The target is a cyclophilin-like fold protein from Yaniella sp., and the sequence shown may be one domain of it. The binder is a nanobody of 121 residues.

Target sequence: MTVSIVHFTTDTTRVEVTMSENNAATQDFLSKLPMTVTFEDFHGKEKIAFPDERIDATGAPGMAAEIGDFFCYAPWGNFGFFYEPLAFSDDNIRMGRTDNIEGVQALDGQRVRISRAD

Starting nanobody: QVQLVESGGGLVQAGGSLRLSCAASGFTLDDALVRWYRQAPGKEREWVAAILVRFGYTYYADSVKGRFTISRDNAKNTVYLQMNSLKPEDTAVYYCNVLVLGEDNKIYKYWGQGTQVTVSA

Co-folded model of the target and the binder:
Amino acid sequence: MTVSIVHFTTDTTRVEVTMSENNAATQDFLSKLPMTVTFEDFHGKEKIAFPDERIDATGAPGMAAEIGDFFCYAPWGNFGFFYEPLAFSDDNIRMGRTDNIEGVQALDGQRVRISRAD
Amino acid sequence: QVQLVESGGGLVQAGGSLRLSCAASGFTLDDALVRWYRQAPGKEREWVAAILVRFGYTYYADSVKGRFTISRDNAKNTVYLQMNSLKPEDTAVYYCNVLVLGEDNKIYKYWGQGTQVTVSA
């Protein structure tokens, strides 16, 4: 199993995300790169985006979220980053993570190019 | 033809209530994510509330939590925003935003025209 590195790039920042989880959502997300999306803040606790095509998370396990988790929201097939911990939910599917929380905060309101590093 | 129509805005005194409607035609809201945004003069548009219609899950911005309630009426293909205990700072144009999951698994995004809410002191 190889672990992909994905870059989230704007004019002013680049966030590296390690796609550490091997599940259906991760595979489907990677299959749809590159893409460009706009991130928005949600509840002050998450940075989320809505792609042109939903991510298929069928069969993927839920998680208890940690700061820096890159996740798919299974009911709708969108994705984002947590910057607060959350209790376990079957609806939240971990795909990867990043330690660059400041970079995640800077994605708000911007067009973000998402691409594999390789 | 897809159409979103907001209604229910108006002038109200502080402490009063209004109910906004977002009515869809040309498609069903059954599998939609419906969101309310607002924009005051000179400010950026801000998110207010959301509902995942199929599941009934609701979400609120901290500034409106406890005062606003988002709900659905599937028979009328309409989502409502009940706004109670209104404050002058709630004055804004309120927009309905709808994300629809198509049968092709694509996400279609629609905005309404906006409805003005004015709260006088």
């Amino acid at each position: 199993m190889t672990v992909s590195i994905v870059h989230f790039t704007t004019d002013t920042t680049r966030v590296e995300v390690t796609m550490s989880e091997n599940n259906a959502a991760t595979q489907d997300f990677l299959s749809k790169l590159p893409m460009t999306v706009t991130f928005e803040d949600f509840h002050g606790k998450e940075k989320i985006a809505f792609p042109d095509e939903r991510i298929d998370a069928t069969g993927a396990p839920g998680m208890a979220a940690e700061i820096g988790d890159f996740f798919c929201y299974a009911p709708w097939g969108n994705f984002g980053f947590f910057y607060e911990p959350l209790a376990f939910s079957d609806d939240n599917i971990r795909m990867g993570r990043t330690d660059n929380i400041e970079g995640v905060q800077a994605l708000d309101g911007q067009r973000v190019r998402i691409s594999r590093a390789d | 033809q897809v159409q979103l129509v907001e209604s229910g805005g108006g002038l109200v005194q502080a402490g009063g209530s209004l109910r906004l409607s977002c009515a869809a035609s040309g498609f069903t809201l059954d599998d939609a994510l419906v969101r309310w945004y607002r924009q005051a003069p000179g400010k950026e548009r801000e998110w207010v509330a959301a509902i995942l219609v199929r599941f009934g899950y609701t979400y609120y911005a901290d500034s409106v939590k406890g005062r606003f309630t988002i709900s659905r009426d599937n028979a009328k293909n309409t989502v409502y925003l009940q706004m109670n205990s209104l404050k002058p700072e709630d004055t804004a144009v309120y927009y309905c935003n709808v994300l629809v999951l198509g049968e092709d698994n694509k996400i279609y995004k629609y905005w309404g025209q906006g409805t003005q809410v004015t709260v006088s002191a």

Numbering runs sequentially along each chain, without an antibody numbering scheme. All structures and binding effects here are computed, not measured.

The target's site combines strand residues Glu40, Phe42 and Tyr73 with loop residues His43, Phe50 through Arg54, Pro75 and Trp76. It is rich in aromatic rings, with charges among them. The nanobody meets it with all three binding loops (CDR1 to CDR3) and with framework residues Tyr37 and Trp47. Every swap is in the nanobody, and each variant is compared with the parent sequence, the best design up to that point.

The Leu52Ile/Leu99Glu/Asn105Phe variant is built from the starting nanobody. Toward the target, it is predicted to be by far the weaker binder. It has no reliable pose, so we reason from the parent. There Leu52 rests against the target's Tyr73 and Trp76, Leu99 against its Phe50 and Trp76, and Asn105 hydrogen-bonds to its Arg54. Putting glutamate among aromatic rings is plausibly costly, though the other swaps may contribute.

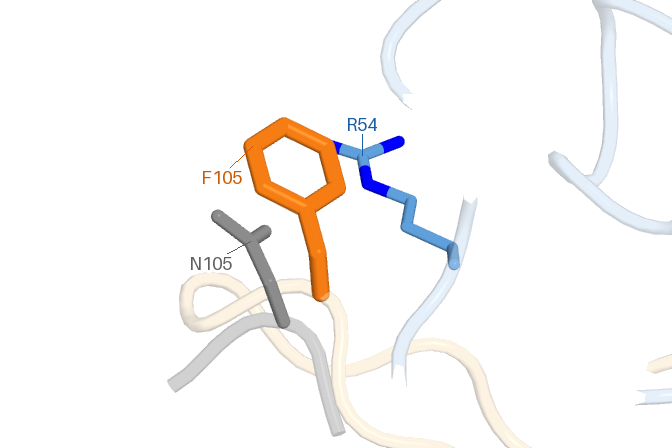
Asn105Phe near target Arg54, laid onto the parent's pose, with the old side chain gray, the new one orange and target residues blue. The close-ups each come from a single predicted structure, whose polar contacts are dashed; the text counts only contacts that most of the models share.

The Tyr57Phe/Ile107Trp variant is predicted to bind the target far worse. In the parent, Tyr57 only grazes the target's Tyr73 and Asp91, whereas Ile107 in CDR3 lies against its Arg54 and Trp76 and makes a backbone hydrogen bond with its Asp52. Tryptophan may be too bulky there, but the variant yields no dependable pose to check.

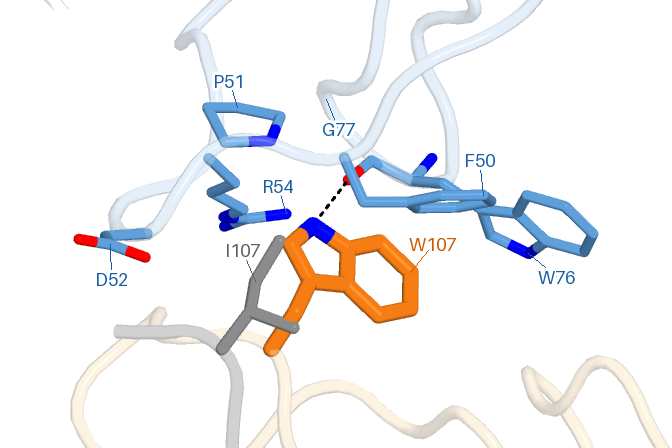
Ile107Trp with target Phe50, Asp52, Arg54 and Trp76.

When introduced into this binder, Ala32Ser/Arg35Gly impairs predicted binding. Both positions are in CDR1. Ala32 only brushes the target's Trp76, while Arg35 forms a salt bridge with its Glu40. The new pose is uncertain, but glycine cannot pair with a carboxylate, making the lost bridge the likelier cause.

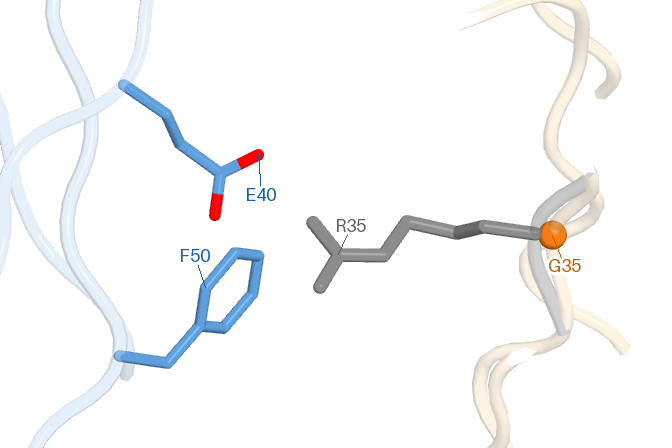
Arg35Gly, laid onto the parent's pose, near target Glu40 and Phe50.

The Asp31Asn/Leu52Phe/Lys109Arg variant is predicted to be the stronger binder, and it becomes the parent sequence. Phe52 in CDR2 keeps leucine's partners, target Tyr73 and Trp76, but now offers them a flat ring. Arg109 keeps lysine's hydrogen bond to the target's Phe50 backbone, adds one to the Pro51 backbone and forms a salt bridge with Asp52. Asn31 remains at the margin of target Trp76, and the binder's Ile107 shifts its packing from Arg54 to Phe50. Any of the swaps could supply the gain.

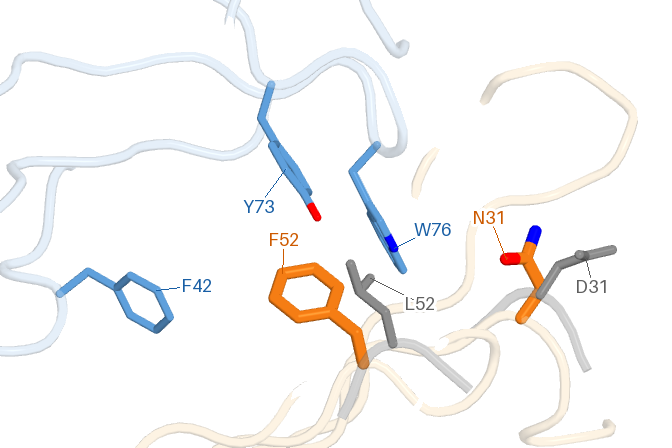
Leu52Phe and Asp31Asn with target Phe42, Tyr73 and Trp76.

The Leu33Phe/Tyr57Gln variant is expected to bind the target better, and both swaps are carried forward. Leu33 touched the target's Phe50 and Trp76. The larger Phe33 also reaches its Phe42, probably filling the space among these rings more completely. Gln57 stays peripheral, near target Tyr73. The binder's Arg109 loses its bridge to Asp52, so a better prediction does not require that pairing.

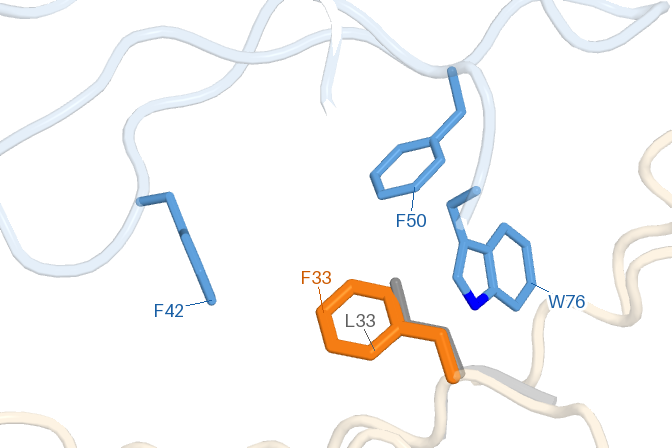
Leu33Phe with target Phe42, Phe50 and Trp76.

Introducing Arg35Ser/Leu101Phe greatly impairs predicted binding, and no trustworthy pose emerges. Serine is short and uncharged, so it cannot replace the salt bridge to target Glu40. Phenylalanine must also fit where CDR3's Leu101 lay against target Arg54 and Trp76. Either swap may be responsible.

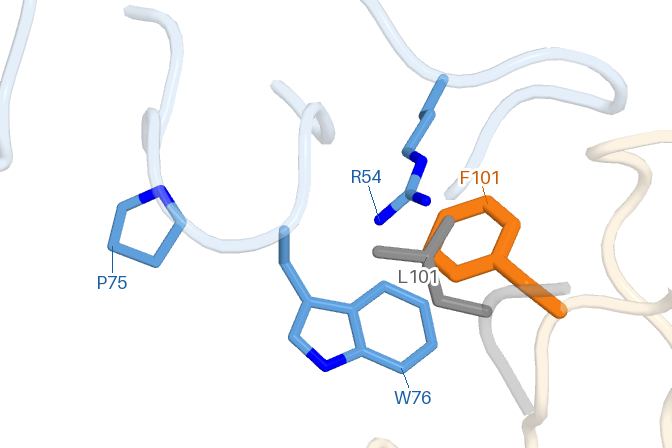
Leu101Phe with target Arg54, Pro75 and Trp76.

Built from the same parent, Phe33Tyr/Asn105Gly is the weaker binder by prediction. Tyr33 keeps the target's Phe50 and Trp76 but loses its Phe42, suggesting that the added hydroxyl sits poorly among the rings. Gly105 retains the backbone hydrogen bond with target Arg54 and gives up asparagine's side-chain bond and packing.

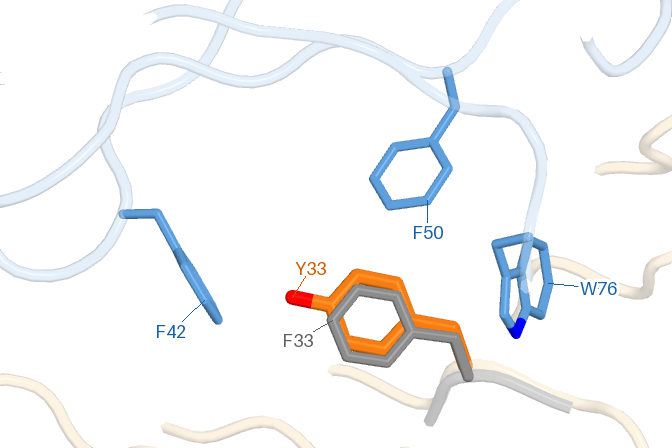
Phe33Tyr with target Phe42, Phe50 and Trp76.

The Phe55Thr/Asn105Gly/Arg109Ser variant is predicted to bind worse. In CDR2, Thr55 trades packing on target Pro75 for a hydrogen bond to Tyr73. Gly105 again holds Arg54 by backbone alone. Ser109 has no lasting contact, although arginine in this parent only skims target Phe50. The binder's Phe52 and Lys65 gain packing on the target's Phe50 and His43, respectively, so the contacts give no clear explanation.

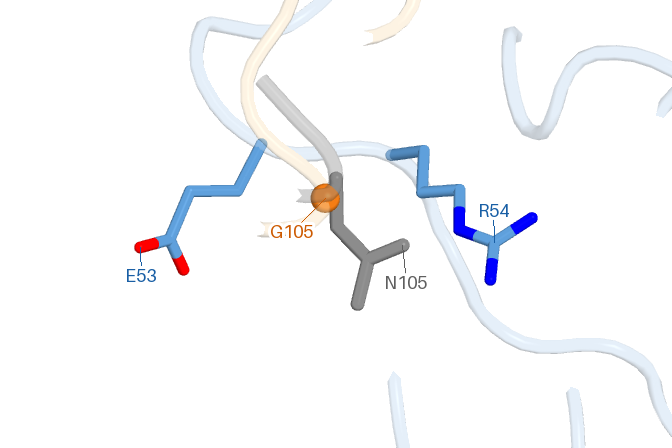
Asn105Gly with target Glu53 and Arg54.

Phe52Trp/Asn105Ile/Arg109Met sharply impairs predicted binding and leaves the pose unresolved. Tryptophan may overfill the place beside target Tyr73 and Trp76. Isoleucine cannot make asparagine's side-chain hydrogen bond to target Arg54, and its branching restricts the loop backbone. Methionine removes the charge at 109. These effects cannot be separated.

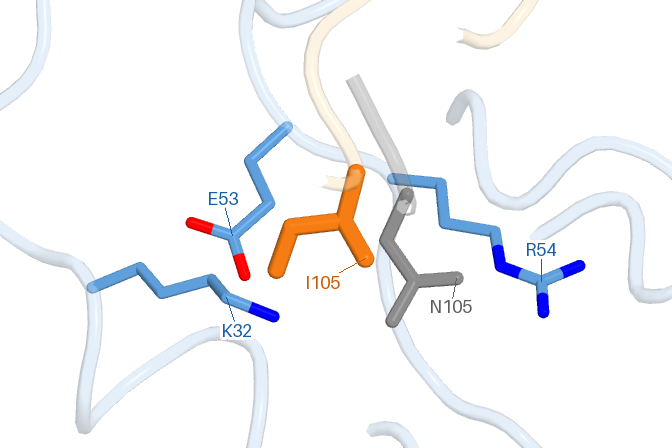
Asn105Ile, laid onto the parent's pose, near target Lys32, Glu53 and Arg54.

The Ile107Lys/Arg109Met variant is modelled as much the weaker binder, again without a credible pose. The parent's Ile107 nestles against target Phe50 and Trp76. Lysine would bring a positive charge to that nonpolar contact, close to the target's own Arg54, which probably adds to any cost of losing Arg109.

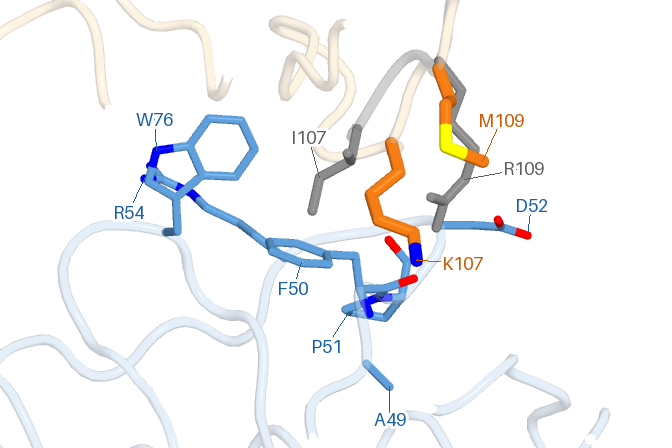
Ile107Lys and Arg109Met, laid onto the parent's pose, near target Phe50, Asp52, Arg54 and Trp76.

The Ile107Phe/Arg109Asp variant is expected to bind worse. Phe107 keeps isoleucine's contacts and adds the target's Pro51 and Arg54. However, Asp109 finds no steady partner, and the binder's Phe52 loses target Tyr73. The larger ring may shift the interface, or aspartate may be unwelcome near target Asp52.

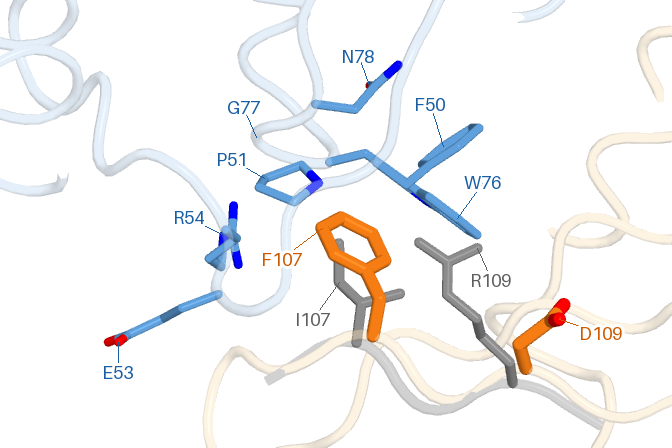
Ile107Phe and Arg109Asp with target Phe50, Pro51, Arg54 and Trp76.

When introduced together, Phe52Ile/Tyr59Phe/Ile107Pro severely impair predicted binding. With no reliable pose, we rely on chemistry. Proline lacks an amide hydrogen and constrains the chain, which could disrupt the backbone bond between position 107 and target Asp52. Ile52 removes the ring facing target Tyr73 and Trp76, and Phe59 drops the hydroxyl from a CDR2 residue lying on target Phe42 and His43.

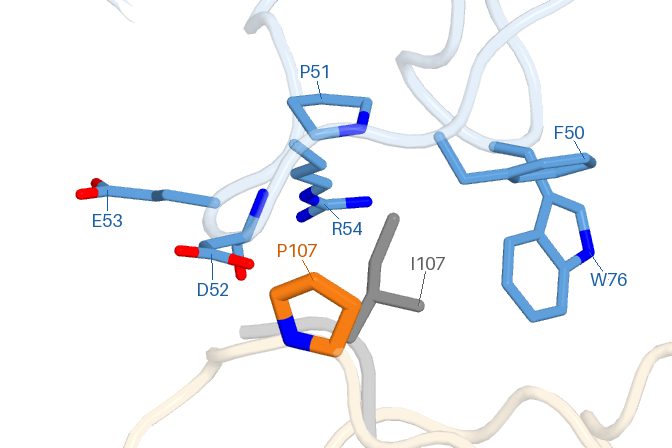
Ile107Pro, laid onto the parent's pose, near target Phe50, Asp52, Arg54 and Trp76.

The Asn31Asp/Arg35Lys variant is predicted to be the far weaker binder. Yet Lys35 still bridges to target Glu40, and Asp31 grazes target Trp76 as asparagine did, so the contacts do not explain the drop. Arginine's broad, planar head may suit Glu40 better than lysine's amine, or the restored negative charge at 31 may matter.

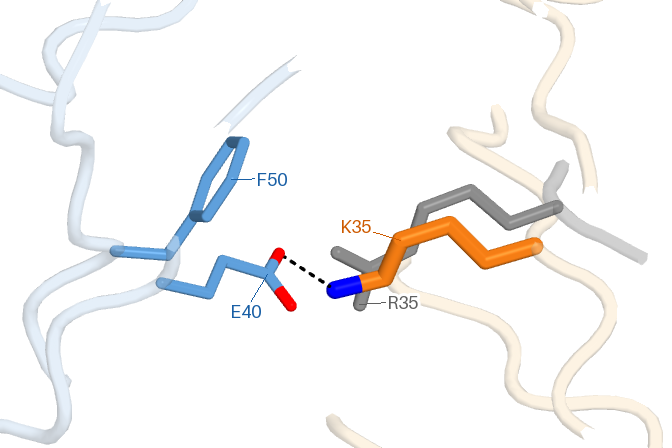
Arg35Lys with target Glu40 and Phe50.

The Phe55Ser/Asn105Gly variant is predicted to bind better and becomes the parent sequence. Ser55 gives up packing on target Pro75 and has no stable contact, while Gly105 keeps only the backbone bond with target Arg54. Lost contacts do not account for a gain, though smaller residues may let the loops settle more easily. Gly105 also appeared in two weaker variants, so the accompanying swaps evidently matter.

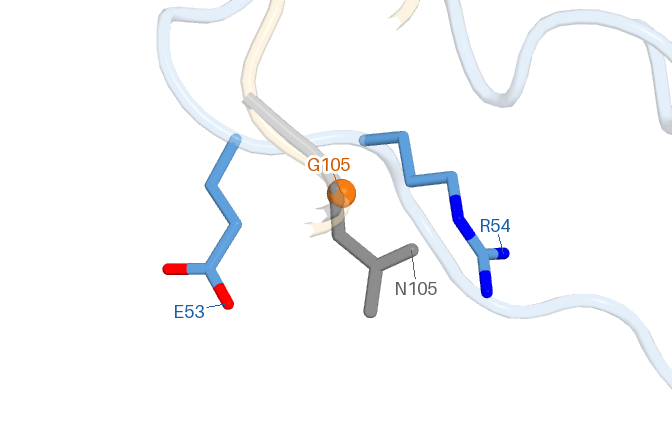
Asn105Gly with target Glu53 and Arg54.

Introducing Phe52Leu/Ile107Phe into this parent impairs predicted binding. Leu52 keeps target Trp76 but loses Tyr73. Phe107 spreads onto target Pro51, Arg54 and Asn78, but its backbone bond with Asp52 is gone. Elsewhere, the binder's Tyr37 loses its hydrogen bond to Glu40, its Leu99 leaves Trp76, and its Arg109 trades a bond to the Phe50 backbone for a bridge to Glu40. The extra packing seems to come at the expense of the overall fit.

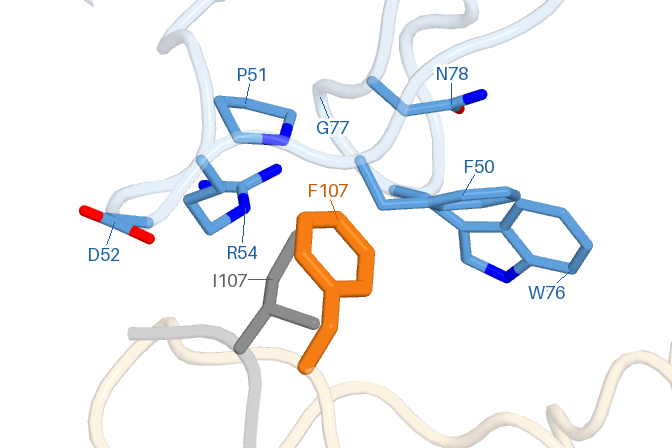
Ile107Phe with target Phe50, Pro51, Asp52, Arg54, Trp76 and Asn78.

The Arg35Phe/Leu99Ile/Leu101Ile variant is, by prediction, much the weaker binder, and its pose cannot be placed with confidence. Phenylalanine offers target Glu40 no countercharge. The isoleucines stay nonpolar but branch closer to the backbone than leucine, which may spoil the fit around target Trp76.

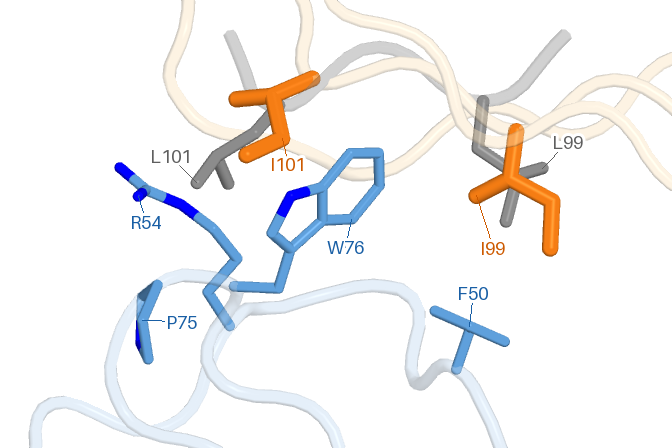
Leu101Ile and Leu99Ile with target Phe50, Arg54, Pro75 and Trp76.

The Leu99Phe/Leu101Tyr/Gly105Phe variant is expected to bind far worse. Phe99 keeps target Phe50 and Trp76. Tyr101 keeps Arg54 and Trp76, adding packing on Glu53 and a hydrogen bond to the Pro51 backbone. Phe105 adds packing on Arg54. The binder's Asn31 and Ile107 also gain contacts, while its Tyr37 loses the bond to target Glu40. The added rings may crowd CDR3, but the contacts hardly explain so large a drop.

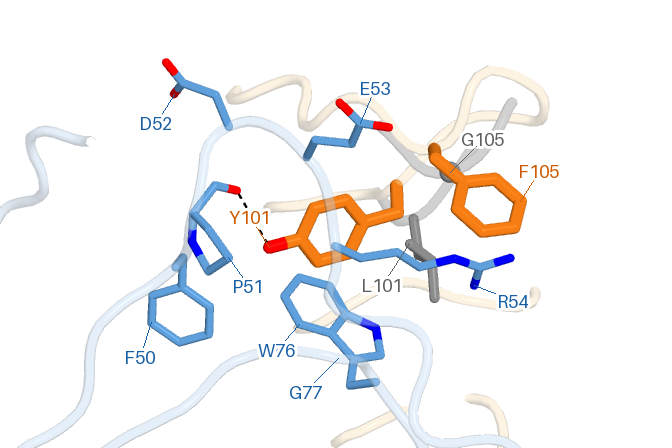
Leu101Tyr and Gly105Phe with target Pro51, Glu53, Arg54 and Trp76.

When introduced into this binder, Phe33Tyr/Arg109Gln impairs predicted binding. Tyr33 again loses target Phe42, strengthening the inference that this spot prefers a plain ring. Gln109 fails to keep arginine's hydrogen bond to the target's Phe50 backbone, though the binder's Ile107 picks up packing on Arg54.

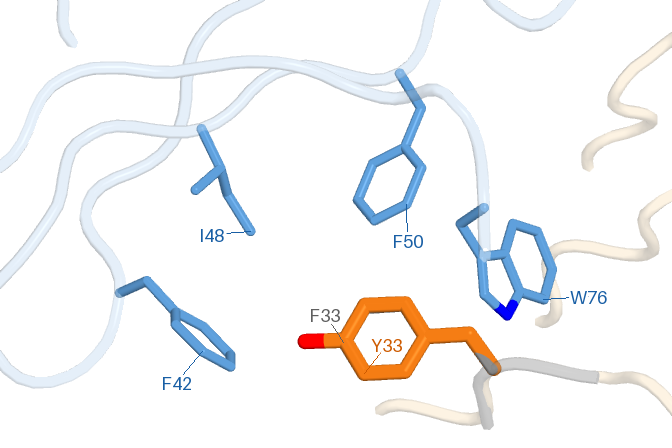
Phe33Tyr with target Phe42, Ile48, Phe50 and Trp76.

The Ala32Gly/Tyr59Arg/Gly105Asn variant is predicted to be far weaker than its parent. Gly32 remains marginal to target Trp76, Arg59 still lies on target Phe42 and His43, and Asn105 restores side-chain contact with Arg54. The binder's Gln57 gains a hydrogen bond to Tyr73, and its Ile107 reaches Pro51. The contacts leave the loss unexplained, though arginine may be a poor substitute for a ring at 59, and glycine may loosen CDR1.

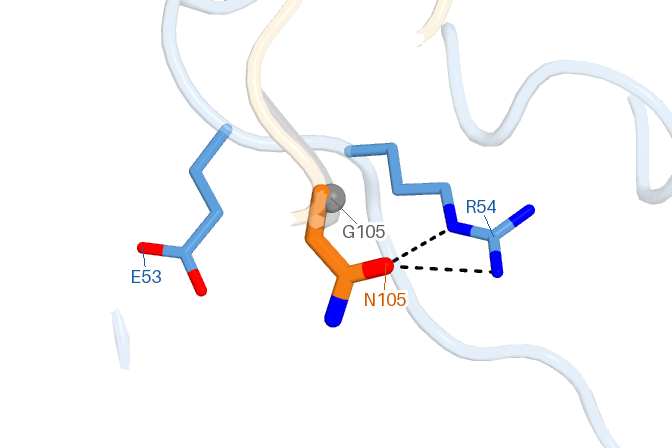
Gly105Asn with target Glu53 and Arg54.

The best design overall is therefore the Phe55Ser/Asn105Gly variant, which differs from the start by Asp31Asn/Leu33Phe/Leu52Phe/Phe55Ser/Tyr57Gln/Asn105Gly/Lys109Arg. It is predicted to bind far better than the starting nanobody, and its modelled interface is of moderate confidence.

Final sequence: QVQLVESGGGLVQAGGSLRLSCAASGFTLDNAFVRWYRQAPGKEREWVAAIFVRSGQTYYADSVKGRFTISRDNAKNTVYLQMNSLKPEDTAVYYCNVLVLGEDGKIYRYWGQGTQVTVSA

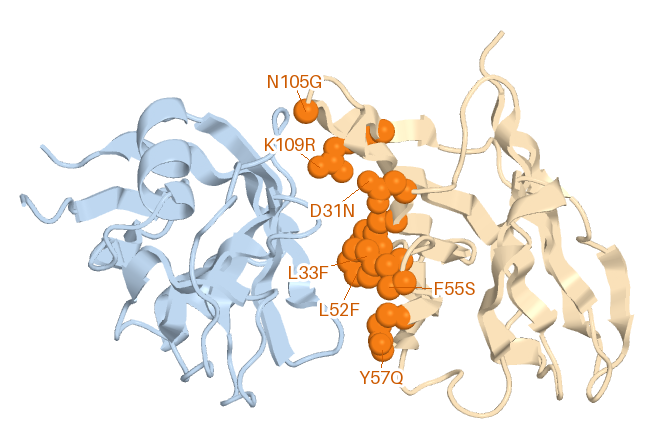
The final complex, with the target pale blue, the binder pale orange and the side chains that differ from the start as orange spheres.

What does this target want from a binder? No swap was tested alone, so the answer rests on patterns. The predictions favor a nonpolar surface around the target's Phe50 and Trp76. The binder supplies it with phenylalanine at 33, which also reaches Phe42, phenylalanine at 52, which also meets Tyr73, and aliphatic Leu99, Leu101 and Ile107. The binder's Trp47 and Tyr59 cover the target's Phe42 and His43.

On the polar side, the predictions favor Arg35 paired with target Glu40 and supported by Tyr37. Every variant that replaces Arg35 fares worse, even with lysine. They also favor keeping the CDR3 backbone bonds from 105 to target Arg54 and from 107 to target Asp52, with arginine at 109 reaching the Phe50 backbone. Positions 55 and 105 can be small, at least as serine and glycine together.

The predictions argue against a hydroxyl on the ring at 33, against charges at 99 or 107, against proline at 107, and against rings in place of the aliphatic CDR3 residues. They favor a close fit to the target's aromatic patch over simply adding contacts.